Researcher: The target is a hemerythrin-like domain-containing protein from Micromonosporaceae, and the binder is a nanobody.

Target sequence: MEAFQTIVSPDIVDVLRAEHLRIRQLCDDVRDQKRGALAALRHAVHLHQLGESAVAHPAVRNSGPAGDAIARACQAQGAELERTVTELERRGFDDGLAAVNRALLDHVTRQERDEFPLLRRHVSTQRLHMMSGTMHDVRVMAG

Starting nanobody: EVQLVESGGGVVQPGGSLRLSCVASRIIDGLNLMAWYRQTPGNQRDWLATIINEDRRLYADSVKGRFTVSRDNAKNTVYLQMNSLRPEDTALYYCRDLLNQYWGQGTLVTVSS

Here is the predicted structure of the unmutated complex.
């Protein structure tokens, strides 16, 4: 029998909110020109978008037409965030980082206000924890 | 309840092609996170490819460039197009709904002269 864990593991909403905070910190690190910060930001945004697309958005779409609209908007904002990070160097440091910060604000605001509460209302606690594990697996598949 | 049924397996010569299909019943949330695996006797199932929603596709290094996963939502079907097949591709091929953790029954692919 596997050891019983007495500490509640984070669910998918907990994980994605923590990623929002980390991405914000990485944007600050890029602003401050810390070594490796841009590569870390690109990686973190890529994994964030991949995880949301694989697990969070589909579950929210399945809650009905309102959820479908919310999830599609959040997916579009996440794709825009990833695009601004990819183009950061081409646009120049100041303009590129401003675009990333705006895209991040839009995405985080919509998700935390609209998508995450719906996810927790629609999806059982047990499934929210399973989704966190599934998201990890998909990220491993992506390398 | 979800049932996943693979089809399209068969015998093909090295260098040949096959297209596998995985048809899902509409008991669950659809085909948003689907994967293909294969298994040889005595071994664990190996992950091959994953399709996420409409457009994101992931591949294991062993099949990248030779296999393509795709989806037809109108038919509740996920496909695995397998090109440039090799004898080591001989296996039982499974589809899996990763979001809901369902497996199909498998379809056999044999690549031999």

Where does it sit?

Modeller: On a helical surface that mixes nonpolar target residues, such as L50, A54, V55, P58, V138 and M141, with charged ones, such as R61, R72, E82 and R127. The complexes are modelled, so every structure and binding outcome here is a prediction. Numbering is sequential along each chain, with no antibody scheme. Each step makes one or more swaps in the binder and is compared with the baseline, the best design so far.

Researcher: Summarise the predicted effect of I52S on binding.

Modeller: Greatly reduced binding, so the starting design remains the baseline. I52, in CDR2, packs against the target's S53 and A54, while the serine variant has no reliable pose. A small polar side chain probably cannot replace that nonpolar cover.

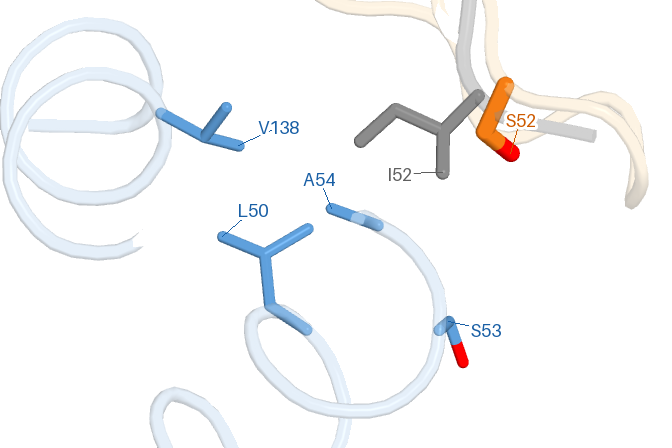
I52S laid onto the earlier pose near target S53 and A54, with the old side chain gray, the new one orange and target residues blue. Only one of the repeated predictions is pictured each time, with dashes for its possible hydrogen bonds; a bond that most other predictions lack is treated as absent in the text.

Researcher: What does L98F+L99I do to binding?

Modeller: It is predicted to weaken it sharply, and is dropped. These CDR3 leucines rest on the target's M141 and V55, respectively. The variant cannot be placed with confidence. Both replacements are hydrophobic, so shape may be the difficulty, though either could be responsible.

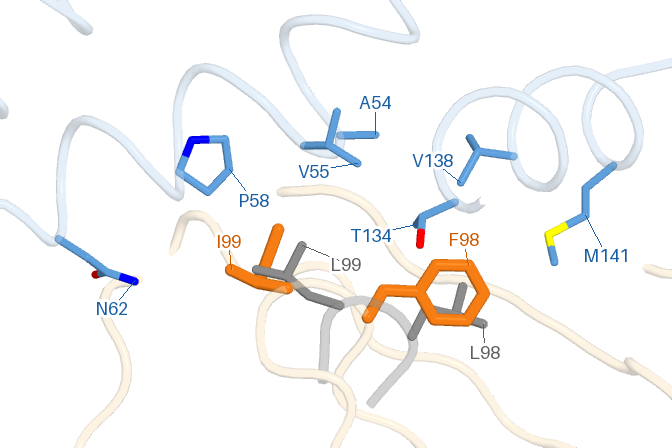
L98F+L99I with target residues including V55, P58 and M141.

Researcher: Is T50F+Q101L predicted to improve on the baseline?

Modeller: No, it is a large setback. T50 in CDR2 only grazes the target's M141, and Q101 in CDR3 brushes its M130 and T134. Making both more hydrophobic leaves no dependable pose, and those faint contacts don't explain why.

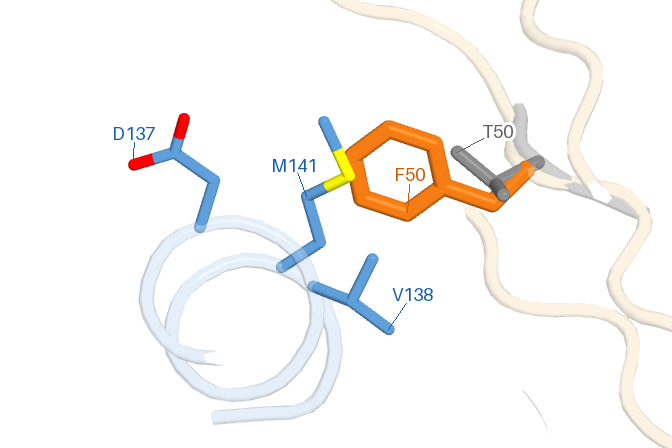
T50F laid onto the earlier pose beside target D137, V138 and M141.

Researcher: What consequence does T50V+L98E have?

Modeller: Predicted binding becomes far weaker, so the baseline stands. Both original residues lie by the target's M141, and the variant's placement is uncertain. Valine is close to threonine in size, whereas glutamate brings charge to a nonpolar contact. That makes L98E the likelier cause, although it isn't isolated.

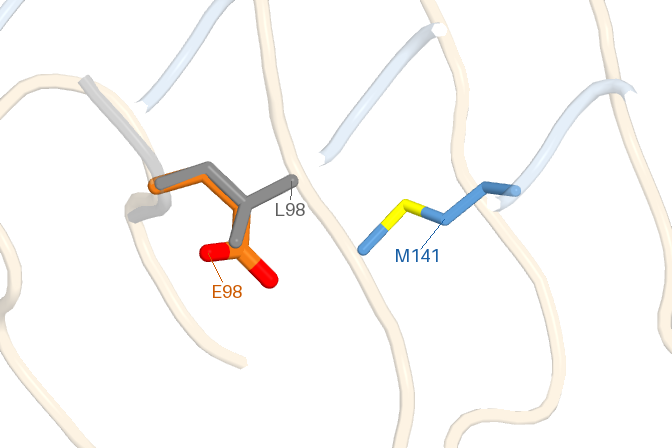
L98E laid onto the earlier pose next to target M141.

Researcher: Sum up the prediction for I28T+N32D.

Modeller: Enhanced binding, and this becomes the baseline. Both swaps are in CDR1. I28 has no steady target contact, and T28 just brushes the target's N62. D32 keeps the asparagine's packing on target P58 and adds a salt bridge to R61. Adding a complementary charge without changing size is a plausible explanation, but the two swaps share the result.

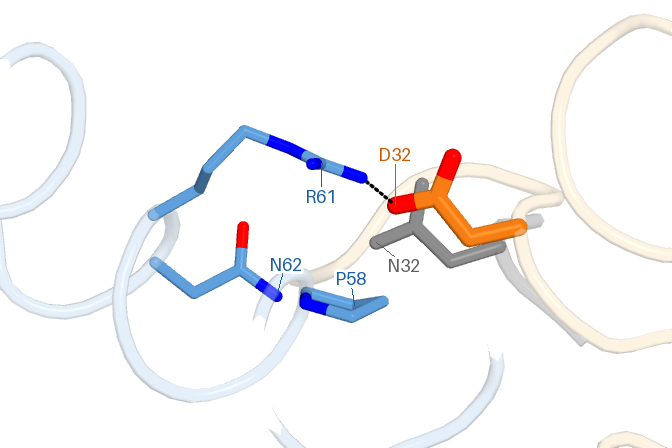
N32D with target P58, R61 and N62.

Researcher: What does N53W do?

Modeller: It greatly strengthens predicted binding and is carried forward. N53, in CDR2, hydrogen-bonds to the backbone of the target's S53. Tryptophan instead spreads across target H57, P58, R61, A71, R72 and Q75. Its broad ring suits small nonpolar groups and the carbon stems of long polar side chains.

Elsewhere, binder E54 gains a salt bridge to R72, D29 a backbone hydrogen bond to N62, and I52 packing on S53. Binder L58 loses M141, and Q101 loses M130 and its hydrogen bond to T134. The gains appear to outweigh those losses.

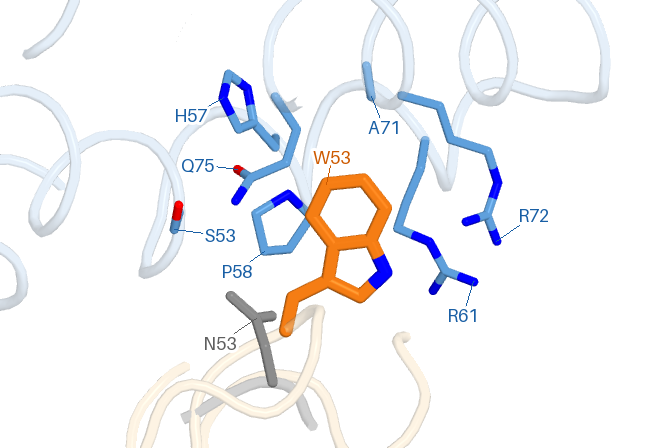
N53W with target residues including H57, P58, R61, A71, R72 and Q75.

Researcher: Does L33I+L99I come out ahead of the new baseline?

Modeller: No, it is predicted to fall far behind. L33, in CDR1, packs on the target's A54 and V138, but isoleucine makes only glancing contacts there. Position 99 trades target V55 for T134. Binder L98 gains a backbone hydrogen bond to T134, yet I52, W53 and L58 each lose a packing contact. Isoleucine branches nearer the backbone than leucine, which may spoil the fit at either position.

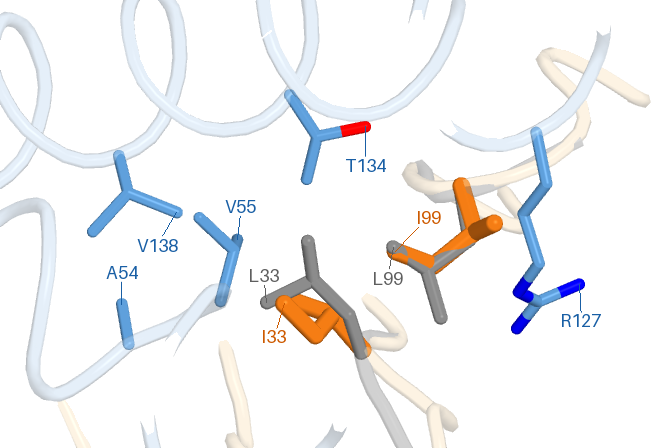
L33I+L99I, with the old binder laid onto the new pose, near target A54, V55, T134 and V138.

Researcher: What follows from D29F+R56T?

Modeller: Predicted binding is about unchanged, so neither swap is kept. In CDR1, D29 has a backbone hydrogen bond to the target's N62 and a salt bridge to R127, while F29 merely skims N62. In CDR2, shortening R56 to threonine leaves only a light touch on target L50, and binder L58 shifts from L50 to M141. The contacts don't explain why these losses cost so little.

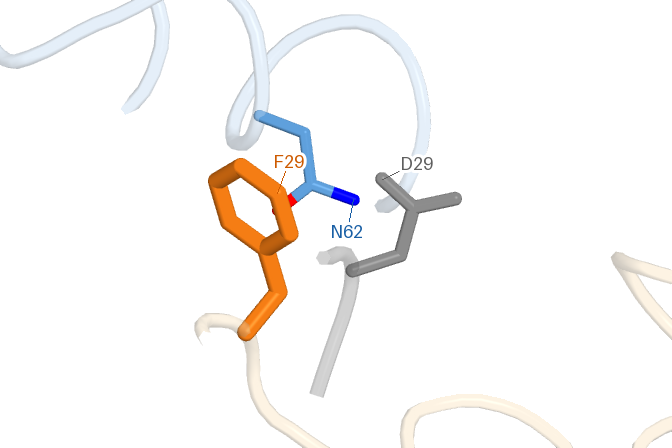
D29F beside target N62, with the old binder laid onto the new pose.

Researcher: Summarise the expected effect of T50Y+R56W.

Modeller: Much reduced binding, and the pair is discarded. In the baseline, T50 packs on the target's M141 and R56 on its L50. With two large rings there, no convincing pose emerges. Crowding is possible, particularly as the earlier variant with an aromatic at binder position 50 also fares badly, but neither isolates that swap.

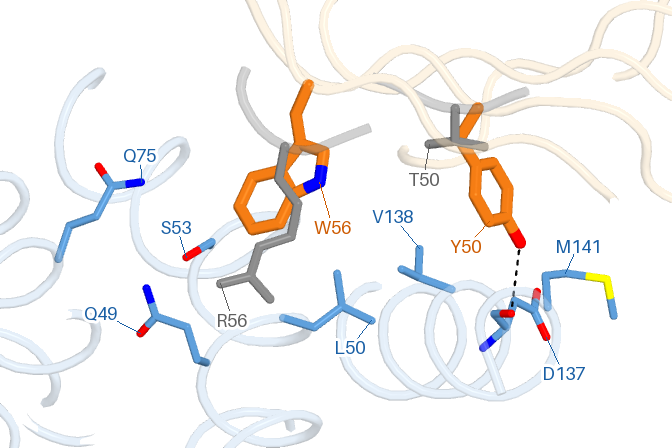
T50Y+R56W with target residues including L50, S53, V138 and M141.

Researcher: What does D32H do to binding?

Modeller: It weakens predicted binding, so D32 stays. Histidine still packs on the target's P58 and adds a hydrogen bond to N62, but the salt bridge to R61 disappears, as does binder D29's backbone bond to N62. This single swap supports the idea that negative charge is useful beside R61.

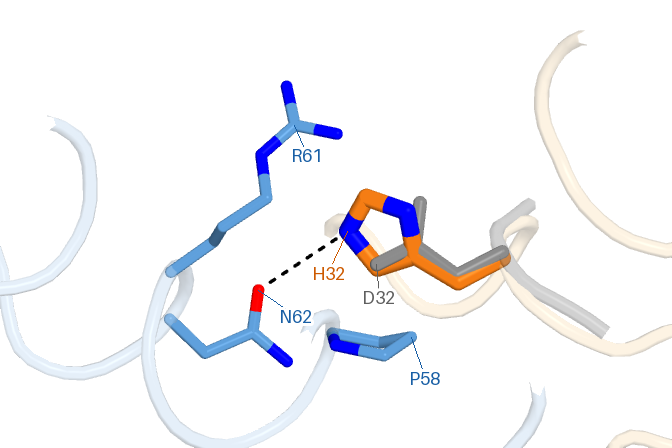
D32H with target P58, R61 and N62.

Researcher: Is L58V+L98R an improvement?

Modeller: No, the prediction is much worse than the baseline. L58, in CDR2, packs on the target's L50 and A142, and L98 on its M141. The variant has no trustworthy pose. Valine may fall short of its partners, and arginine, like glutamate earlier, may be a poor match for methionine.

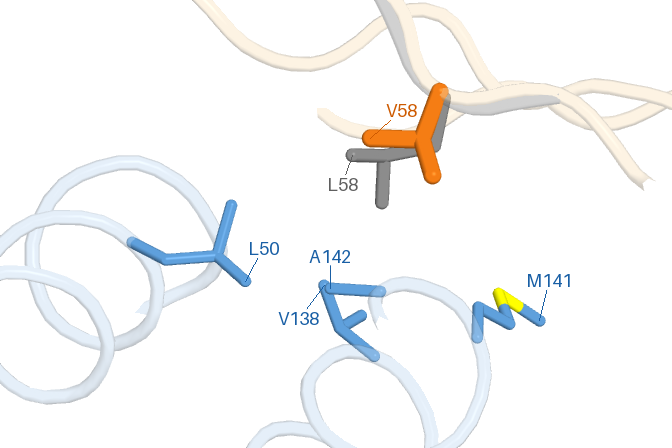
L58V laid onto the earlier pose near target L50, M141 and A142.

Researcher: What is the consequence of D29N+L33F?

Modeller: Binding is expected to become far weaker, and the baseline holds. No clear pose is found. Asparagine removes the charge that D29 pairs with the target's R127, and phenylalanine may be too bulky where L33 meets A54 and V138. Since D29F+R56T loses that salt bridge without a setback, L33F is the stronger suspect.

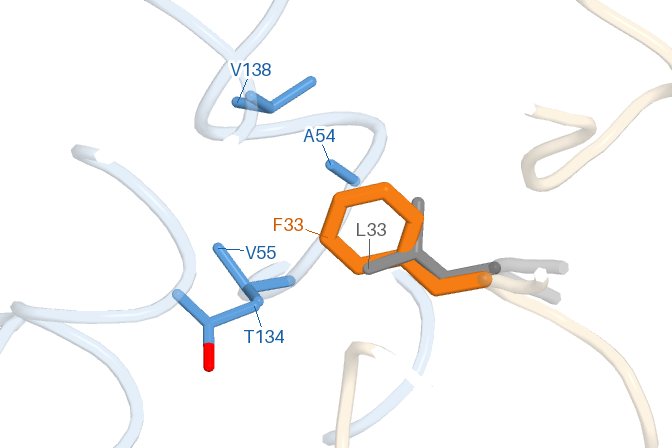
L33F with target A54, V55, T134 and V138.

Researcher: Sum up D29F+L98M.

Modeller: Enhanced predicted binding, making this the baseline. F29 gives up aspartate's polar bonds and packs on the target's A59, N62 and R127. M98 keeps leucine's contact with M141 and also reaches T134, while binder L99 gains a backbone hydrogen bond to R127. Flexible, nonpolar methionine may let the loops settle more closely. D29F brings no gain when paired with R56T, so its partner seems to matter, but neither swap here can take the credit alone.

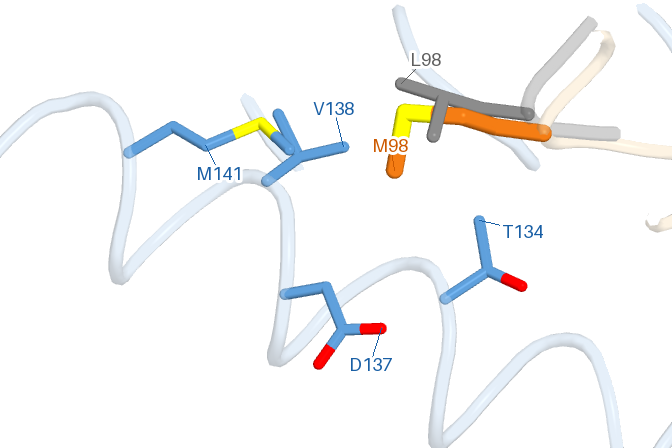
L98M with target T134, D137, V138 and M141.

Researcher: What does R56L+L58K do?

Modeller: It severely weakens predicted binding and is set aside. R56 now packs on the target's L50 and forms a salt bridge with E82, while L58 rests on A142. Leucine cannot make that bridge, and lysine brings charge to a nonpolar spot. Either might contribute, but the pose is too uncertain to tell.

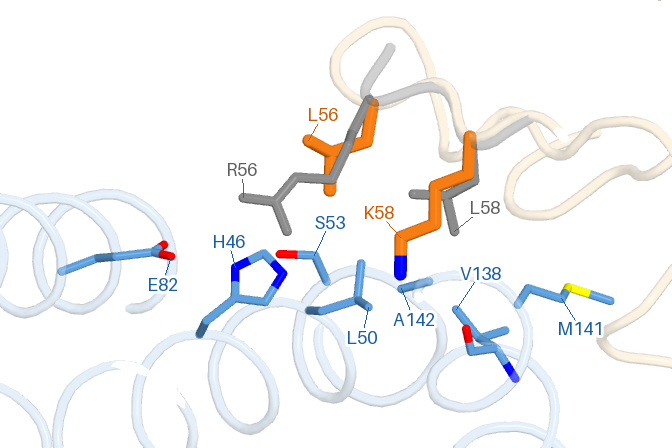
R56L+L58K laid onto the earlier pose near target L50, E82 and A142.

Researcher: Does F29I+D32R improve on the baseline?

Modeller: No, it is a large predicted loss, and neither swap is retained. Isoleucine removes the ring lying against the target's A59, N62 and R127, and arginine replaces the salt-bridge partner of target R61 with a like charge. Without a credible pose, repulsion is only an inference, though it agrees with the preference for aspartate over histidine.

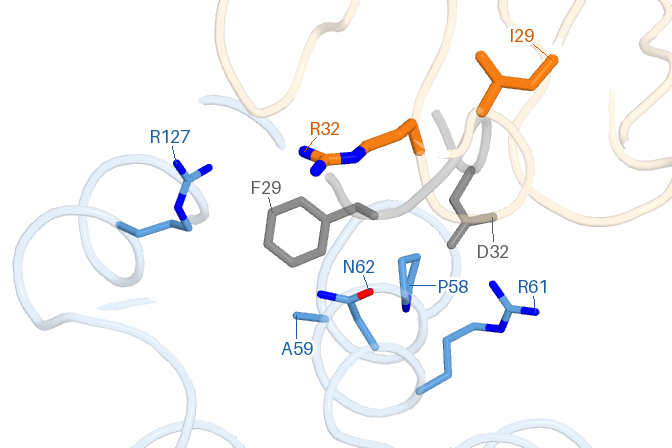
F29I+D32R laid onto the earlier pose near target A59, R61, N62 and R127.

Researcher: Which design is best overall?

Modeller: The one carrying I28T+D29F+N32D+N53W+L98M. It has a confidently modelled interface and is predicted to bind far better than the start.

Final nanobody: EVQLVESGGGVVQPGGSLRLSCVASRITFGLDLMAWYRQTPGNQRDWLATIIWEDRRLYADSVKGRFTVSRDNAKNTVYLQMNSLRPEDTALYYCRDMLNQYWGQGTLVTVSS

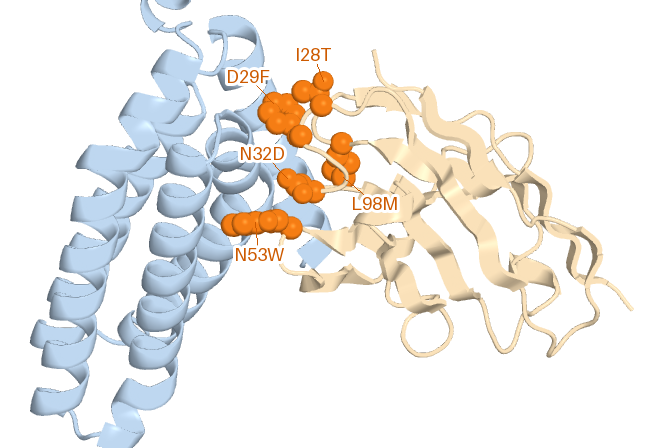
The final complex, with the target pale blue, the binder pale orange and side chains that differ from the start as orange spheres.

Researcher: What does this target want from a binder?

Modeller: The predictions favor tryptophan at binder position 53, covering the target's H57, R61, A71, R72 and Q75, and aspartate at 32 opposite R61. They also favor isoleucine over serine at 52, against target S53 and A54. Those preferences rest on single swaps.

Paired swaps give less certain support to phenylalanine at 29 together with methionine at 98, and to keeping leucines at 33, 58 and 99 on the nonpolar surface around target A54, V55, V138 and A142. Framework W47 also packs on M141, though it is never varied. Binder R56 reaches target E82, but its replacement by threonine is tolerated in one pairing.

The predictions suggest avoiding charge at binder positions 58 and 98, positive charge at 32, and aromatic rings at 33, 50 and 98. Even exchanging leucine for isoleucine can be costly, so hydrophobic side chains seem to need a close match in shape as well.